# Nanobody recognition of a RelE/ParE family toxin

A surface that mixes charged and nonpolar groups poses a double problem: a binder must cover the nonpolar atoms while compensating each charge it removes from water. The target here, a bacterial RelE/ParE family toxin of a type II toxin-antitoxin system, has such a site, with leucine, valine and tyrosine set among basic and acidic side chains. All structures and binding effects described are computed predictions, not experimental results.

Target sequence: MYKIKILSRAIDSITSIVDYIAKDNLFYANQVQDYIYKSIRLLEEYPFIGPELDKKYRSIVESKYKFKIVYRISGKTVFIVGIYREQKSWK

Starting nanobody: QVQLVESGGGLVQAGGSLRLSCAASGFTFDEWFMYWYRQAPGKEREWVAAISGRSIFIEYADSVKGRFTISRDNAKNTVYLQMNSLKPEDTAVYYCYVEIDEEYWGQGTQVTVSA

The site spans the target's helical S8 and R9, strand residues including K68, V70, R72, V81 and Y84, and loops including L53 to Y57. The starting nanobody is the first lead, and each mutant is made from, and compared with, the current lead. Target residues are labelled as such, and all others belong to the nanobody.

## 1. Y35F+E59I

Y35F+E59I is predicted to weaken binding. Position 35 in CDR1 still lies against target R9, and position 59 in CDR2 against target Y84. Both substitutions remove polar groups, but the unchanged contacts do not explain the loss.

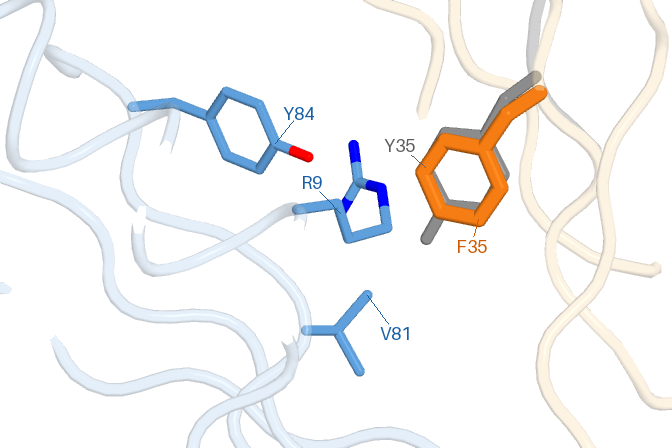
Y35F near target R9, V81 and Y84, with the old side chain gray, the new one orange and target residues blue. Throughout, dashed lines are the polar contacts of just the one model drawn; the text follows the consensus of the predictions, so the two can differ.

## 2. W32Y+Y35R

With W32Y+Y35R, the modelled interface deteriorates sharply. In the current lead's CDR1, W32 rests against target K56 and R72, and Y35 against target R9. The mutant shrinks one ring and replaces the other with a positive charge. It cannot be placed reliably, so its contacts are unknown.

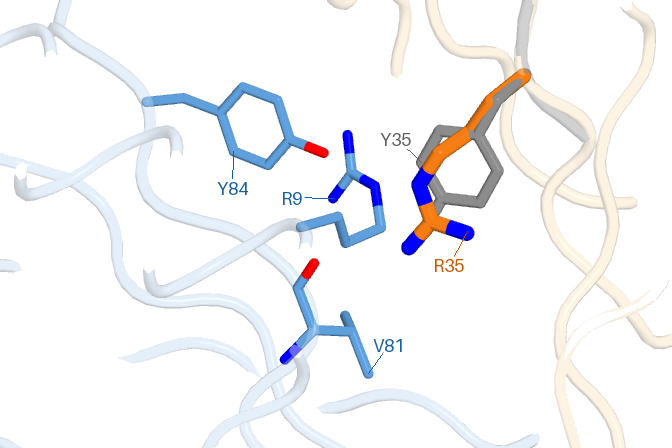
Y35R laid onto the current lead's pose, near target R9, V81 and Y84.

## 3. F33G+Y97T

F33G+Y97T is predicted to be very harmful. F33 covers target L53, Y57 and V70, whereas Y97 in CDR3 only grazes target R9. No dependable binding geometry emerges. Glycine plausibly leaves a nonpolar patch uncovered, though its effect is not isolated.

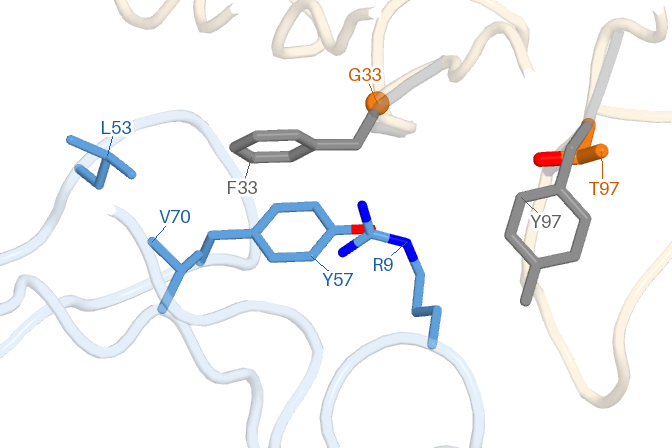
F33G+Y97T overlaid on the current lead's pose, with target R9, L53, Y57 and V70.

## 4. E31M+E99D

E31M+E99D is predicted to weaken binding greatly. E31 forms a salt bridge with target K56, which methionine cannot do, and E99 lies along target L7, where aspartate would have less reach. The mutant's placement is too uncertain to show which matters.

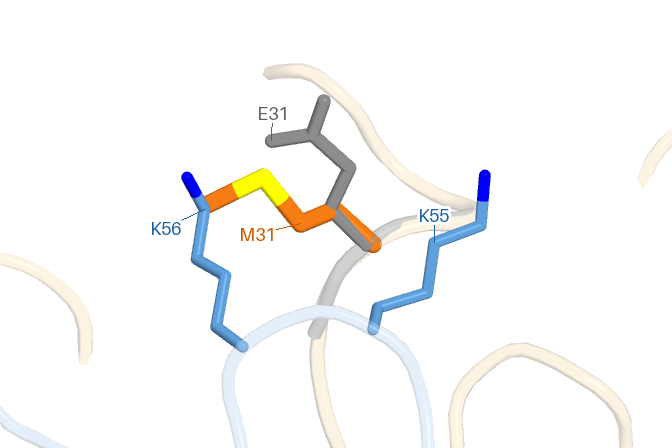
E31M superimposed on the current lead's pose, beside target K55 and K56.

## 5. S55H+E99M

The modelled interface deteriorates severely with S55H+E99M. S55 makes only glancing contact with target D54, and E99 meets target L7. Added bulk in CDR2 or lost charge in CDR3 may be responsible, but the new contacts are unresolved.

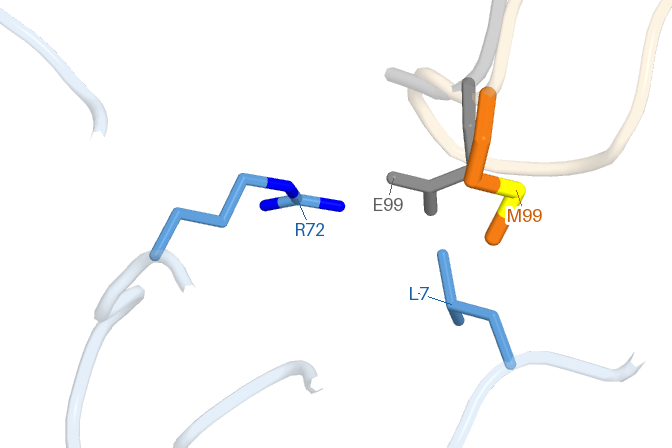
E99M near target L7 and R72.

## 6. F33L+S52R

F33L+S52R is predicted to be highly harmful. It replaces both the ring over target L53, Y57 and V70 and the serine that hydrogen-bonds to target D54, and no convincing complex results. Arginine complements aspartate in charge, but may be too long for a position so near the target loop.

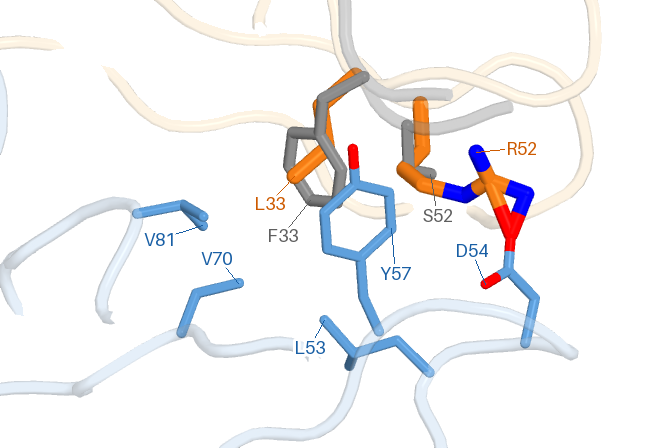
F33L+S52R with target L53, D54, Y57 and V70.

## 7. S52P+S55F

S52P+S55F is predicted to weaken binding substantially. Proline cannot donate the hydrogen bond that S52 makes to target D54, and phenylalanine adds bulk where S55 skims the same residue. Either might disturb CDR2, although the mutant has no trustworthy placement to confirm this.

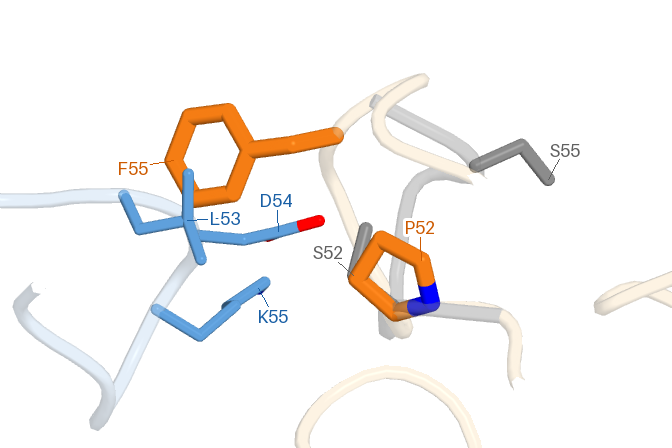
S52P+S55F laid onto the current lead's pose, near target L53, D54 and K55.

## 8. W32Y+I100D

With W32Y+I100D, the modelled interface improves, and this mutant becomes the current lead. Y32 stays against target K56 but gives up tryptophan's contact with target R72. Position 100 loses its backbone hydrogen bond to that arginine and now only brushes it, while neighbouring D101 gains a salt bridge to it.

The benefit may therefore be indirect, through rearranged charge pairing. W32Y also appeared in unfavorable mutant 2, so the accompanying substitution evidently matters.

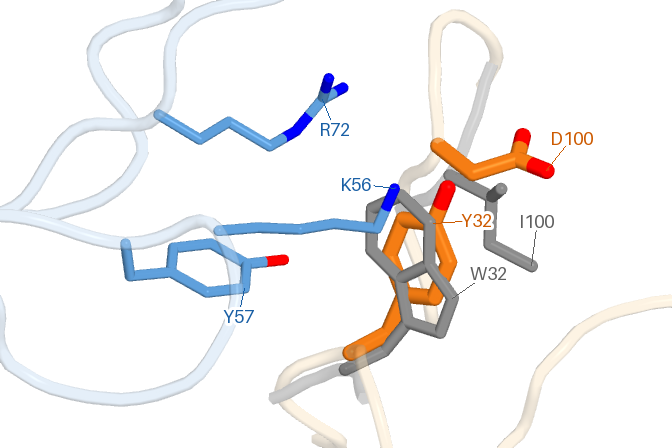
W32Y+I100D with target K56, Y57 and R72.

## 9. E31D+E99D+D100E+D101Y

E31D+E99D+D100E+D101Y is predicted to be harmful. The salt bridge from position 31 moves from target K56 to target K55. D99 keeps the current lead's contact with target L7 and salt bridge with target R72, and E100 regains a backbone hydrogen bond to that arginine. Y101, however, loses its salt bridge and finds no stable partner. With so many shifts, the cause remains open.

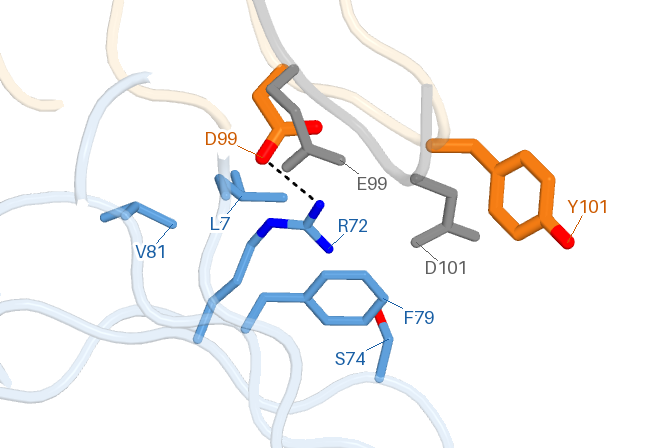
E99D+D101Y near target L7, R72, F79 and V81.

## 10. F33Y+E59D

Under F33Y+E59D, the modelled interface deteriorates markedly. F33 sits on target L53, Y57 and V70, and E59 on target Y84. Burying a new hydroxyl or shortening the acid could be costly, but the mutant's orientation is undetermined.

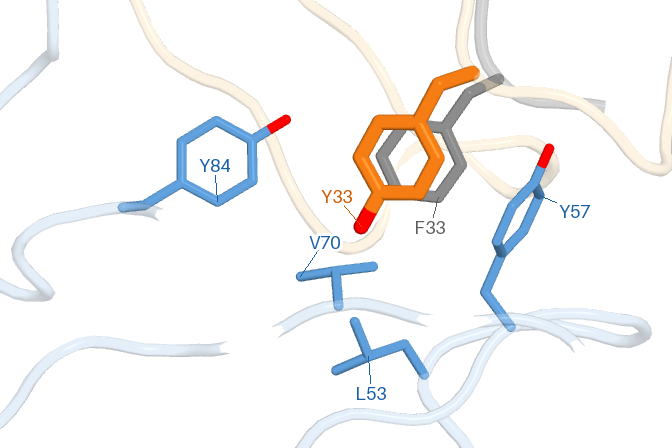
F33Y among target L53, Y57, V70 and Y84.

## 11. R54I+E99Q

R54I+E99Q is predicted to weaken binding severely. In the current lead, R54 pairs with target D54 and E99 with target R72. Neutral replacements cannot form these salt bridges, which may be why no well-defined complex appears.

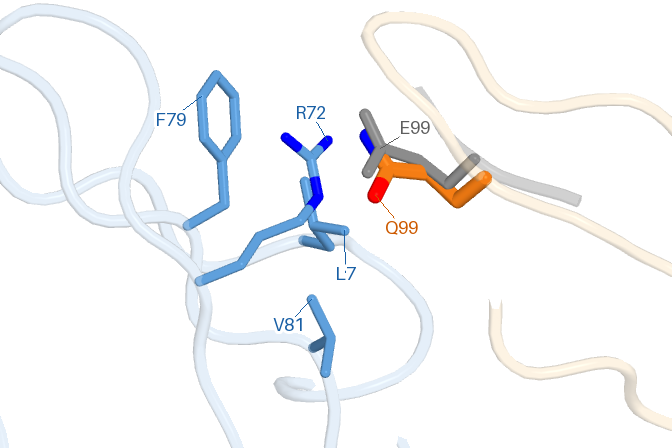
E99Q near target L7, R72, F79 and V81.

## 12. Y32D+S52G+F57M+Y97F

Y32D+S52G+F57M+Y97F is predicted to be very harmful. D32 replaces ring packing with a salt bridge to target K56 and hydrogen-bonds to target Y57, while F97 stays against target R9. G52 loses the hydrogen bond to target D54. M57 leaves target K68 and Y84 to lie along target L53, D54, Y57 and R58.

Elsewhere, I56 gains contacts with the target loop and E59 pairs with target K68, but F33 loses target L53 and E99 its salt bridge to target R72. The new contacts apparently do not repay those displaced.

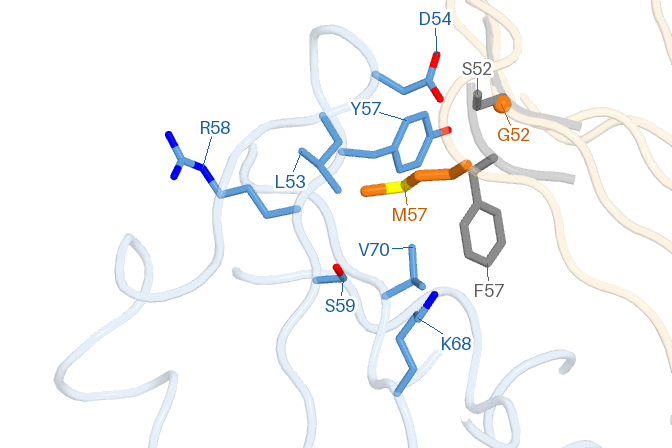
S52G+F57M with target L53, D54, Y57, R58 and K68.

## 13. Y35R+S52N

Y35R+S52N is predicted to strengthen binding, and both substitutions enter the current lead. Where Y35 leaned on target R9, R35 hydrogen-bonds to target Y84 and the backbone of target V81. N52 preserves the hydrogen bond to target D54 and adds one to the backbone of target L53.

Packing also changes: Y37 meets target R9, A50 target Y84, and F57 target V70, while E31 leaves target K56 and F33 leaves target L53. Hydrogen bonding may let arginine suit this basic surface, although Y35R was also in mutant 2 and cannot take the credit alone.

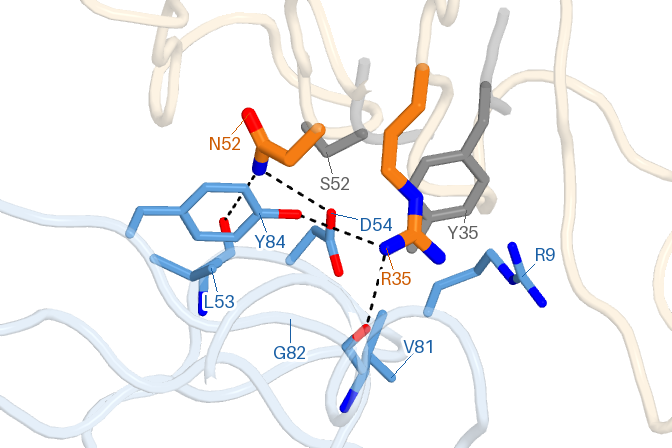
Y35R+S52N with target R9, L53, D54, V81 and Y84.

## 14. G53L+Y97L

The modelled interface deteriorates greatly with G53L+Y97L. The G53 backbone hydrogen-bonds to target D54, and Y97 lies against target R9. Leucine might crowd the CDR2 turn or cover the arginine less well than a ring, but the mutant cannot be positioned with confidence.

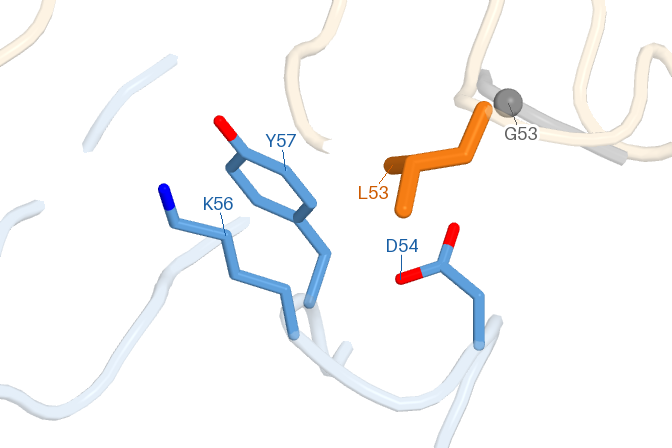
G53L near target D54, K56 and Y57.

## 15. E31D+F33L+I56T+D101A

E31D+F33L+I56T+D101A is predicted to be helpful and becomes the current lead. D31 retains E31's salt bridge with target K55 and also lies against that lysine. L33 gives up target V70 and Y84 but stays on target Y57, adding a backbone hydrogen bond to it. T56 largely withdraws from target L53, and A101 forfeits the salt bridge with target R72.

N52 also loses its bond to the target L53 backbone, and D62 its salt bridge with target R85. These contacts do not readily explain the gain, but they suggest that neither a ring at 33 nor an acid at 101 is essential here.

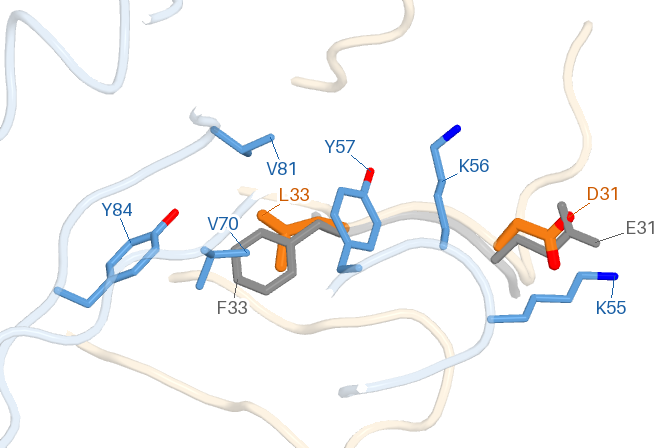
E31D+F33L with target K55, K56, Y57, V70 and Y84.

## 16. Y32L+E103Q

Y32L+E103Q is predicted to weaken binding considerably. Y32 rests on target K56, whereas L32 scarcely reaches target K56 and Y57. Q103 exchanges a salt bridge with target R9 for a hydrogen bond to target S8, and E99 loses its pairing with target R72.

Hydrogen bonds appear from T56 to the target L53 backbone and from the D100 backbone to target R72, and D62 again pairs with target R85. These seem not to offset the lost ring packing and CDR3 salt bridges.

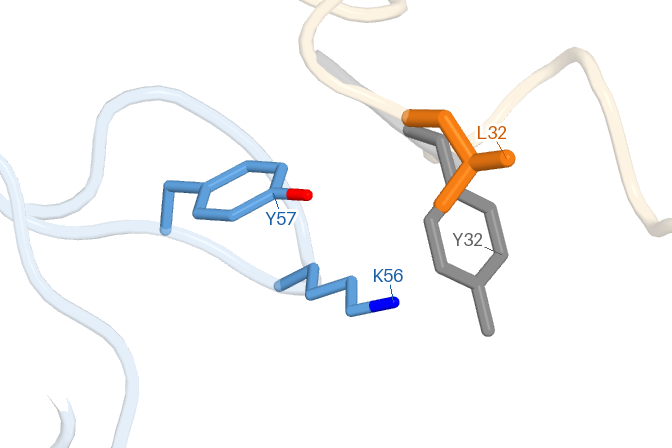
Y32L beside target K56 and Y57.

## 17. E59Y+E99F

With E59Y+E99F, the modelled interface deteriorates sharply. E59 pairs with target K68 and touches target Y84, despite the nearby like charge of target E86. E99 pairs with target R72 and touches target L7. Aromatic rings cannot replace those salt bridges, a plausible reason why no reliable arrangement is found.

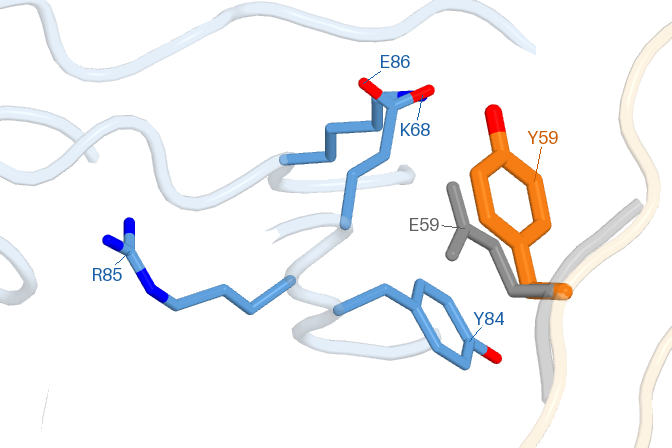
E59Y overlaid on the current lead's pose, near target K68, Y84, R85 and E86.

## What the target wants from a binder

The best design is mutant 15, which carries E31D+W32Y+F33L+Y35R+S52N+I56T+I100D+D101A. Its interface is confidently modelled and is predicted to be far better than the starting one.

Final nanobody: QVQLVESGGGLVQAGGSLRLSCAASGFTFDDYLMRWYRQAPGKEREWVAAINGRSTFIEYADSVKGRFTISRDNAKNTVYLQMNSLKPEDTAVYYCYVEDAEEYWGQGTQVTVSA

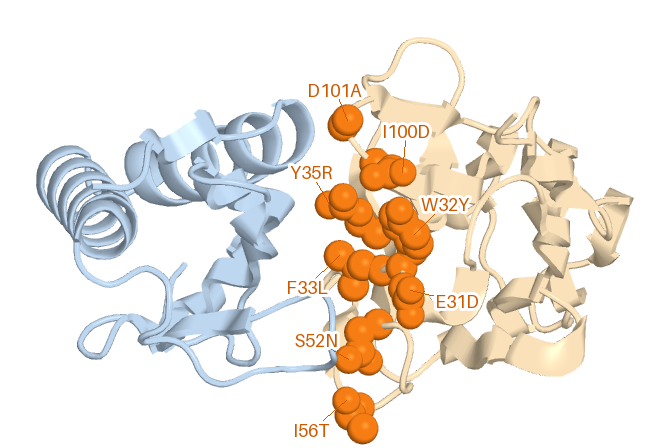
The final complex, with the target pale blue, the nanobody pale orange and side chains that differ from the start as orange spheres.

The predictions favor acids facing the target's basic residues: D31 at target K55, E59 at target K68, E99 at target R72 and E103 at target R9. They favor aromatic or nonpolar packing alongside, with Y32 on target K56, L33 on target Y57, and F57 across target L53, K68, V70 and Y84. W47 and A50 also cover target Y84, while Y37, Y97 and W105 surround target R9. Hydrogen bonds complete the fit, from compact N52 and the G53 backbone to target D54, and from R35 to target Y84 and the target V81 backbone.

The predictions disfavor mutants that neutralize 59, 99 or 103, remove the side chain at 33, enlarge G53, or put arginine, proline or glycine at 52. Because no substitution was tried alone, these preferences are inferences, and the same substitution can appear in both favorable and unfavorable combinations.